Designing a minibinder against a pentapeptide repeat protein

Let us begin with a glycine, distinctive for having no side chain at all. It sits just before an exposed strand in our target, a pentapeptide repeat-containing protein from Enterobacterales.

Here is the target: FMLCDFSGADLTGTEFIGCQFYDRDSRQGGNFSRVILKDASFRSCDLSMADFRYASALGLEIRECRAQG

And here is our starting minibinder, 94 residues long: NLNKSFNLQFFKIEAKGVKVYVFLEKRGNKIIVREKEKKDPGVKNPEEILKNLGKDRIIERLIRAFKARFPDAEIVYEEPSEDPEEEFERLKRQ

Structure prediction before any mutation:
Amino acid sequence: FMLCDFSGADLTGTEFIGCQFYDRDSRQGGNFSRVILKDASFRSCDLSMADFRYASALGLEIRECRAQG
Amino acid sequence: NLNKSFNLQFFKIEAKGVKVYVFLEKRGNKIIVREKEKKDPGVKNPEEILKNLGKDRIIERLIRAFKARFPDAEIVYEEPSEDPEEEFERLKRQ
């Protein structure tokens, strides 16, 4: 079961603040595969186990985030 | 030039007055990684700040994500040739 599946989405200019994308029960991180992250930002998020394969990170900002794995 | 999104990634990681700029560029069979740290005046132990936030893991994951497009490419590290903040802002405007 995938709780945070953003795969293929256009997230241009999106700001994620205080988000817990990691699900401890399923041990799955957020699915950001193939997303567009142009001018997007993550602030105070848990990016553990997040999948960014084929994502476009053009001007991406990662602020005060944690990542395990 | 202007449509280099397939061959270029760039991002910034920031914590407690410390910023790390990372630029990934596909050139031939190589992925060129440029990484540069900048810190605000008065910041103590910037390396510890970034380590506690998992900076290396975030960068490694994003490099692996880019390399997935080019599985045979060789990772090569180079020093930035210009001010990374100026380069970051210039690329955002393209």
């Amino acid at each position: 079961f995938m709780l945070c599946d953003f795969s293929g989405a256009d997230l241009t200019g999106t700001e994620f603040i205080g988000c817990q994308f990691y699900d401890r029960d399923s041990r799955q991180g957020g699915n950001f595969s193939r997303v567009i992250l142009k001018d997007a930002s993550f602030r105070s998020c848990d990016l553990s186990m997040a999948d960014f394969r084929y994502a476009s990170a053009l001007g991406l900002e990662i602020r005060e985030c944690r990542a395990q794995g | 030039n202007l449509n280099k999104s397939f061959n270029l990634q760039f991002f910034k990681i920031e914590a407690k007055g410390v910023k790390v700029y990372v630029f990934l560029e596909k050139r031939g069979n190589k992925i060129i990684v440029r990484e540069k740290e900048k810190k605000d005046p008065g910041v103590k132990n910037p390396e510890e700040i970034l380590k506690n936030l998992g900076k290396d893991r975030i960068i490694e994951r994003l490099i692996r994500a880019f390399k997935a497009r080019f599985p045979d490419a060789e990772i090569v590290y180079e020093e930035p040739s210009e001010d990374p903040e100026e380069e970051f802002e210039r690329l955002k405007r393209q």

The binder's first strand pairs with that exposed strand, while its helices reach the surrounding loops. Every structure and binding effect we discuss is predicted by computer, and none is measured in a laboratory. Each candidate makes one substitution in the current lead, the best design so far, and is compared with it.

1. We start with Phe88His, in the binder's fourth helix, where phenylalanine rests against target Gly59. The calculation strongly disfavors this candidate, so we keep the starting design. No reliable bound arrangement emerges, and we can only suspect that the surface over glycine prefers a nonpolar ring to a smaller, polar one.

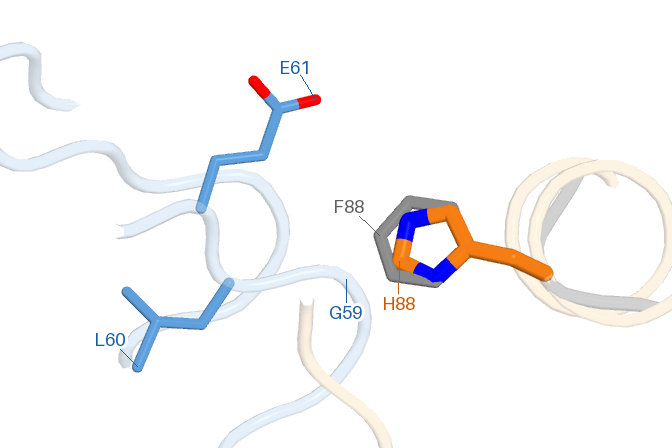
Phe88His is shown near target Gly59, Leu60 and Glu61, with the old side chain gray, the new one orange and the target's residues blue. Only one of the repeated predictions is pictured each time, with dashes for its possible hydrogen bonds; the description keeps to bonds found in a majority of the models.

2. Phe11Trp enlarges a ring on the first strand that touches target Leu60. It ranks far lower, and phenylalanine stays. The complex is too uncertain for us to read contacts, but tryptophan may be too bulky to let the strands pair.

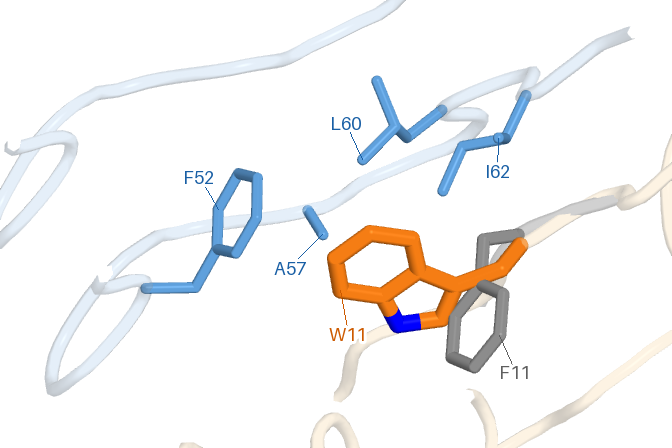
Phe11Trp is shown with target Phe52, Ala57, Leu60 and Ile62.

3. On the same strand, Gln9Met replaces a glutamine that touches target Ser56 and Ala57 and hydrogen-bonds to the Ala57 backbone. Predicted binding is stronger, and this becomes the current lead. Methionine still touches Ala57, and binder Leu8 gains contact with target Leu58. Nonpolar packing plausibly outweighs two lost hydrogen bonds, glutamine's own and one from binder Arg69 to target Ser56.

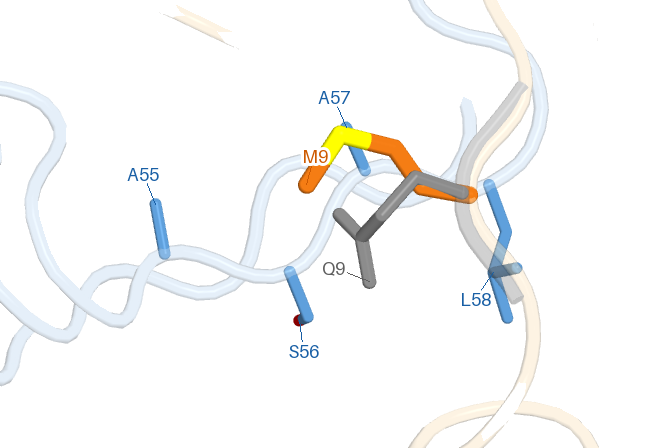
Gln9Met appears beside target Ser56, Ala57 and Leu58.

4. Ile13Leu moves a branch in a strand side chain that meets target Ile62. It scores below the current lead and is dropped. Leucine still reaches Ile62, but binder Ile58 no longer does, and binder Leu53 loses target Glu64 and Cys65. The new shape seems to unsettle neighboring packing, despite added contacts with target Ala67.

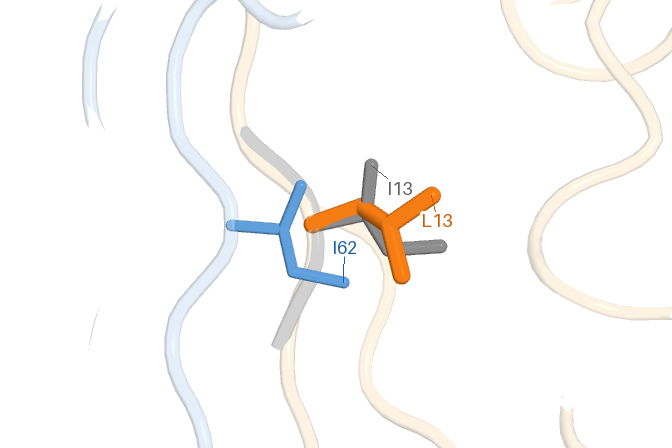
Ile13Leu is drawn with target Ile62.

5. Now consider Phe10Pro. This strand phenylalanine lies against target Leu58 and Gly59, and its backbone hydrogen-bonds with Ala57, Gly59 and Leu60. The candidate is predicted to bind far worse, and we discard it. The Leu58 contact survives, but of the three bonds only that to Gly59 remains. Proline has no amide hydrogen and constrains the backbone, which probably spoils the pairing.

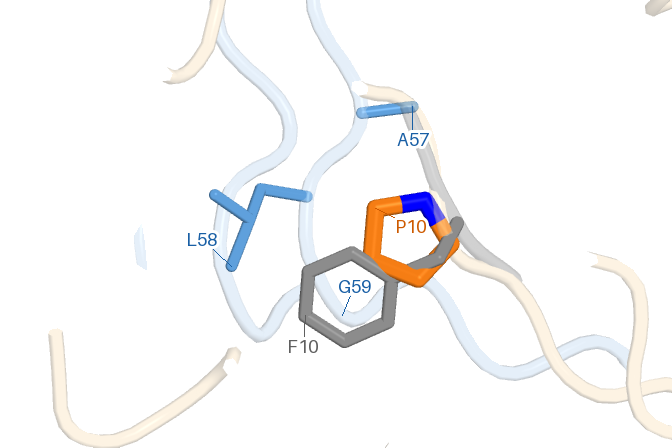
Phe10Pro is shown near target Ala57, Leu58 and Gly59.

6. In the second helix, Leu53Ile changes a residue touching target Glu64 and Cys65. It ranks higher and takes over as the current lead. Those contacts give way to a backbone-to-backbone hydrogen bond with target Ala67, and binder Arg57 gains contact with target Gly69. Branching nearer the main chain may position this segment better along the target loop.

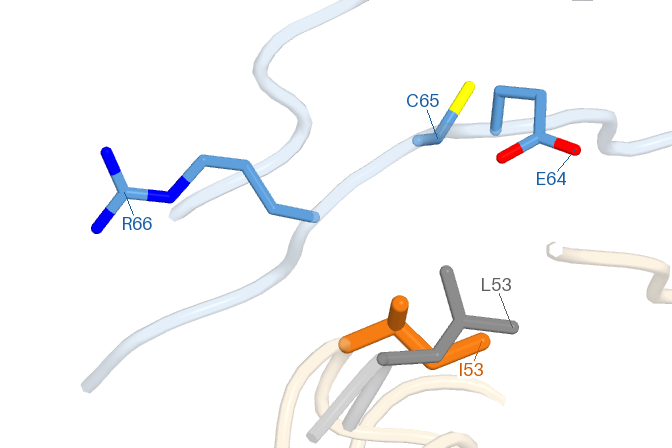
Leu53Ile appears with target Glu64, Cys65 and Arg66.

7. Phe10Ile puts a branched side chain in place of the ring lying over target Leu58 and Gly59. Predicted binding is much weaker, so the ring stays. Isoleucine keeps both contacts and all three backbone bonds, with a few shifts elsewhere, so the contacts do not explain the drop. Perhaps a broad, flat ring covers this surface better.

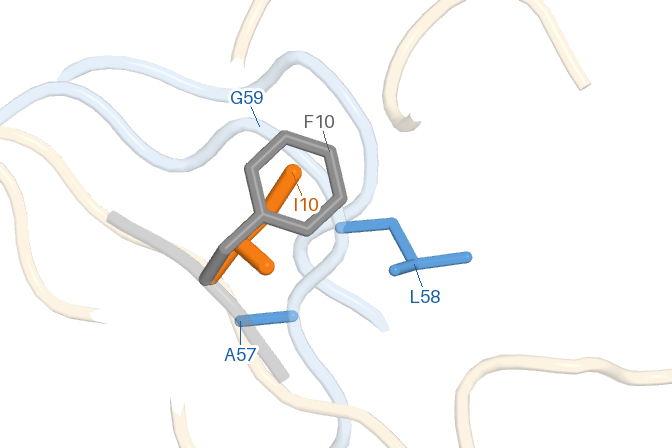
Phe10Ile is drawn beside target Ala57, Leu58 and Gly59.

8. Ala65Ser adds a hydroxyl in the third helix, where alanine sits against target Phe52 and Arg53. This scores far below the current lead and is set aside. Serine hydrogen-bonds to the backbone of target Phe52, Tyr54 and Ala55, yet loses the packing against Phe52. Taking a hydroxyl out of water may cost more than those bonds repay.

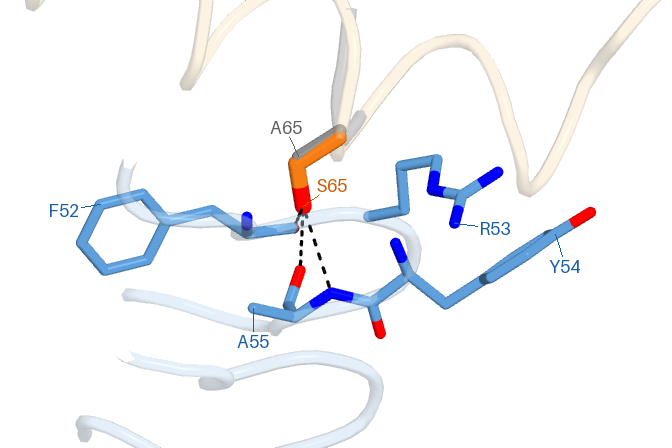
Ala65Ser is shown among target Phe52, Arg53, Tyr54 and Ala55.

9. Lys92Thr shortens a fourth-helix residue that touches target Gly59 and forms a salt bridge with Glu61. It is heavily disfavored by the calculation, and we retain lysine. Threonine only grazes target Lys38, Asp39 and Gly59, and the salt bridge is gone. Both reach and positive charge probably count here.

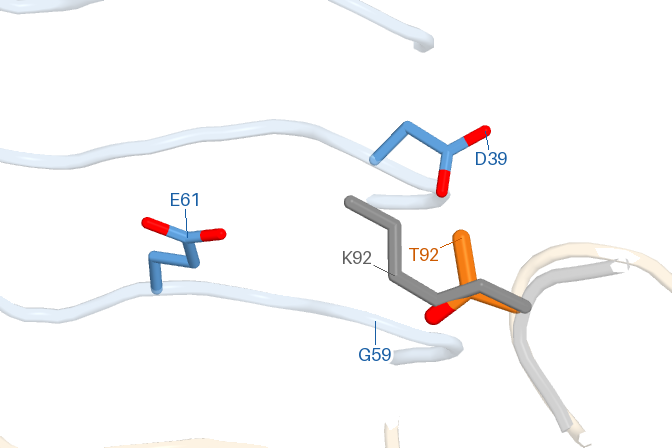
Lys92Thr appears near target Asp39, Gly59 and Glu61.

10. Lys16Glu reverses the charge of a loop residue whose backbone hydrogen-bonds to target Glu64. The two designs rank about level, and the current lead stands. The bond persists, presumably because a main-chain contact asks little of the side chain.

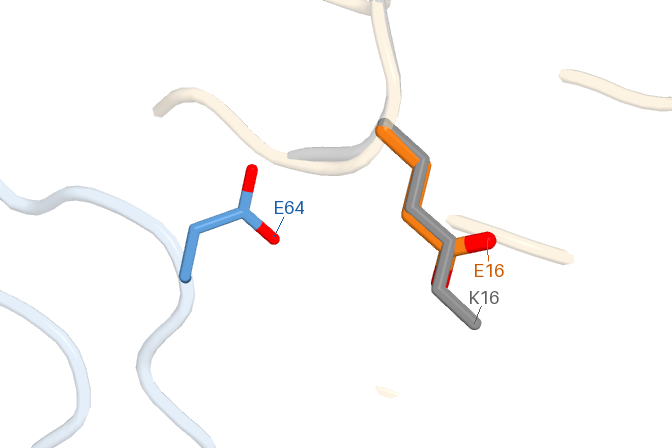
Lys16Glu is drawn with target Glu64.

11. In the third helix, Arg57Tyr replaces an arginine touching target Gly69. The calculation favors it, giving us a new current lead. Tyrosine lies against target Ala67, Gln68 and Gly69 and hydrogen-bonds to the Met49 backbone. This broader fit apparently outweighs the bonds that binder Arg61 loses to the backbone of target Leu47 and Gly69.

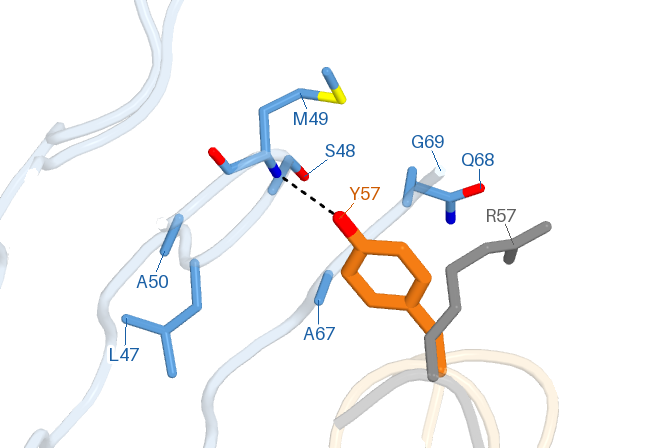
Arg57Tyr is shown with target Met49, Ala67, Gln68 and Gly69.

12. With Phe10Val, we return to the strand residue covering target Leu58 and Gly59. The candidate is predicted to bind worse and is not kept. Valine preserves the three backbone bonds and the Leu58 contact, but no longer covers Gly59. As with isoleucine, intact pairing seems insufficient without the ring.

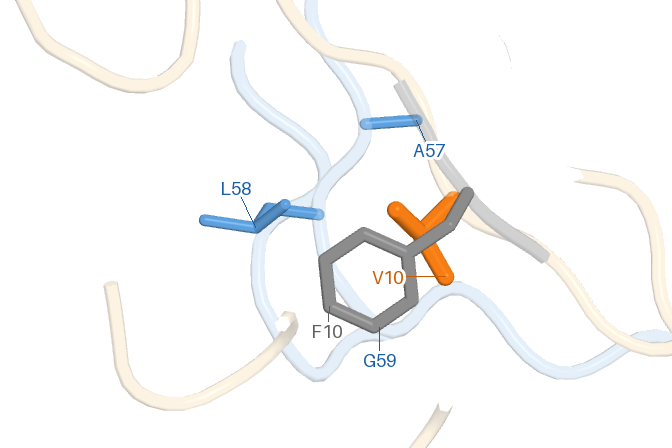
Phe10Val appears beside target Ala57, Leu58 and Gly59.

13. Leu62Ile reshapes a third-helix side chain resting on target Phe52. It ranks lower, so leucine remains. Isoleucine makes only glancing contact with target Phe52 and Ile62, suggesting that leucine's more distant branch is what fills this space.

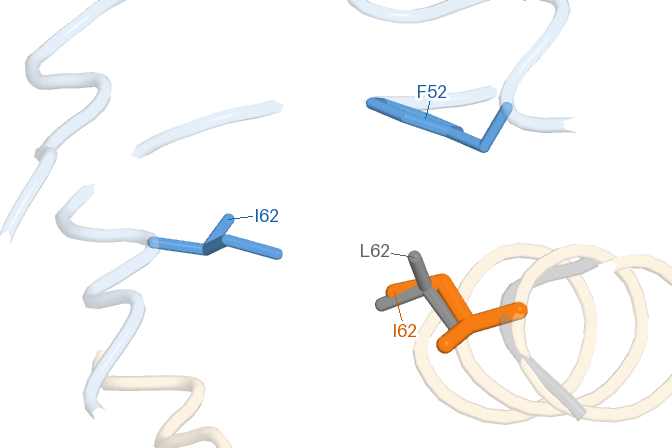
Leu62Ile is drawn with target Phe52 and Ile62.

14. Ser5Ala removes a hydroxyl in the first helix, where serine now just brushes target Leu58. Predicted binding is essentially unchanged, and we keep serine. Alanine only skims target Ser56 and Leu58, although binder Lys4 gains contact with Leu58. The position looks peripheral.

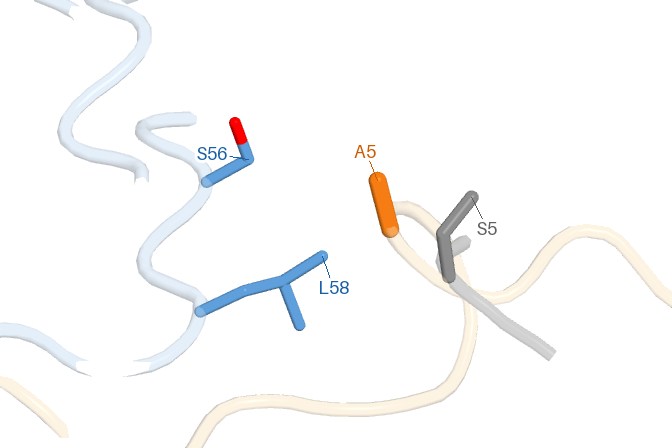
Ser5Ala is shown near target Ser56 and Leu58.

15. Tyr57His exchanges the ring that spans target Ala67 to Gly69 and bonds to the Met49 backbone. It scores about even with the current lead, which stays. Histidine touches target Gln68 and Gly69 and hydrogen-bonds to both, while the backbones of binder Lys51 and Asn52 also bond to Gln68. These gains may offset the lost Met49 and Ala67 contacts.

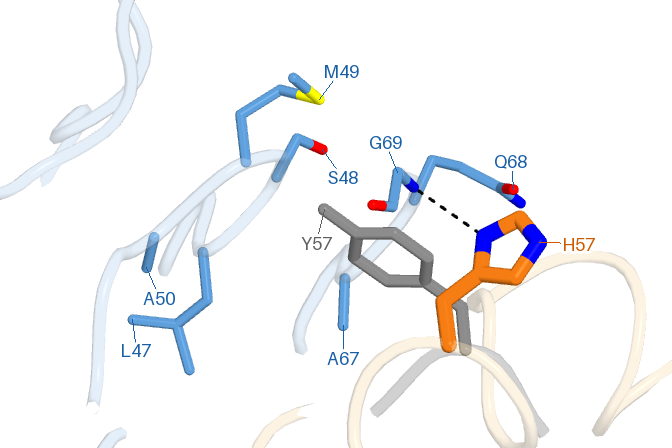
Tyr57His appears with target Met49, Ala67, Gln68 and Gly69.

16. Lys12Met alters a strand residue that forms a salt bridge with target Glu61 and backbone bonds with Leu60 and Ile62. The calculation has no clear preference, so lysine is retained. Methionine keeps the backbone bonds and touches target Glu61 and Arg63. That packing may compensate for the lost salt bridge and for binder Glu89 now lying near the like-charged Glu61.

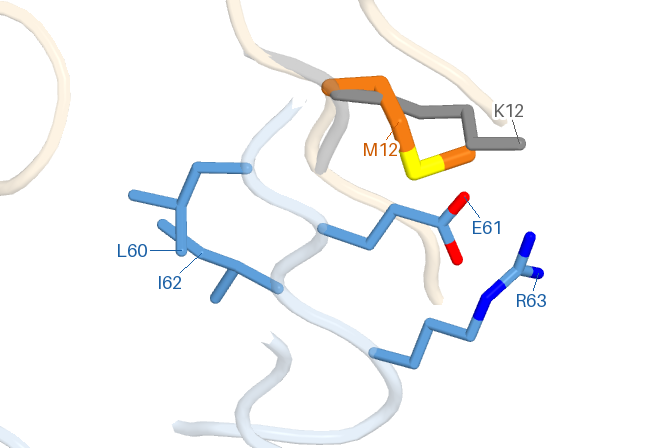
Lys12Met is drawn alongside target Leu60, Glu61, Ile62 and Arg63.

Our best design therefore carries Gln9Met, Leu53Ile and Arg57Tyr. It ranks far higher than the start, and its interface is confidently predicted.

Here is its sequence: NLNKSFNLMFFKIEAKGVKVYVFLEKRGNKIIVREKEKKDPGVKNPEEILKNIGKDYIIERLIRAFKARFPDAEIVYEEPSEDPEEEFERLKRQ

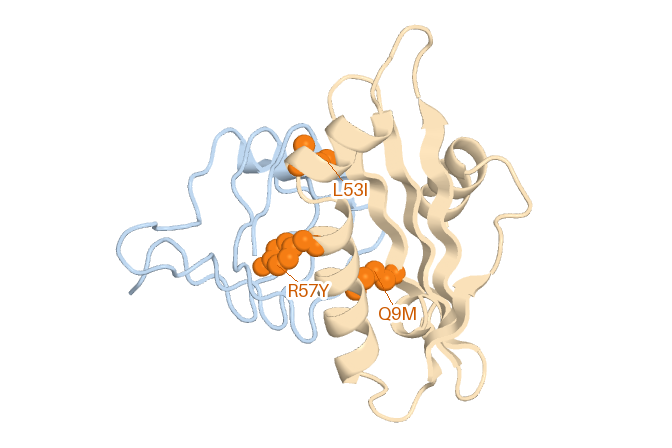
The whole final complex is shown with the target pale blue, the binder pale orange and the side chains from Gln9Met, Leu53Ile and Arg57Tyr as orange spheres.

So what does this target want? The predictions favor a binder strand paired through positions 10, 12 and 14 with the target backbone from Ala57 to Glu64. Along that strand they prefer nonpolar side chains of particular shapes: methionine at 9, phenylalanine at 10 and 11, and isoleucine at 13. From the helices they favor isoleucine at 53, a hydrogen-bonding ring at 57, and Leu62 and a small, nonpolar Ala65 against target Phe52. They also favor binder Phe88 over target Gly59, with the long, positive Lys92 reaching target Glu61.

Binder positions 5, 12 and 16 tolerate the substitutions tried. Elsewhere, the predictions advise against losing the ring at 10, enlarging it at 11, adding polarity at 65 or 88, or placing a short, neutral residue at 92. Even leucine and isoleucine should not be assumed interchangeable, since the favored one depends on the position.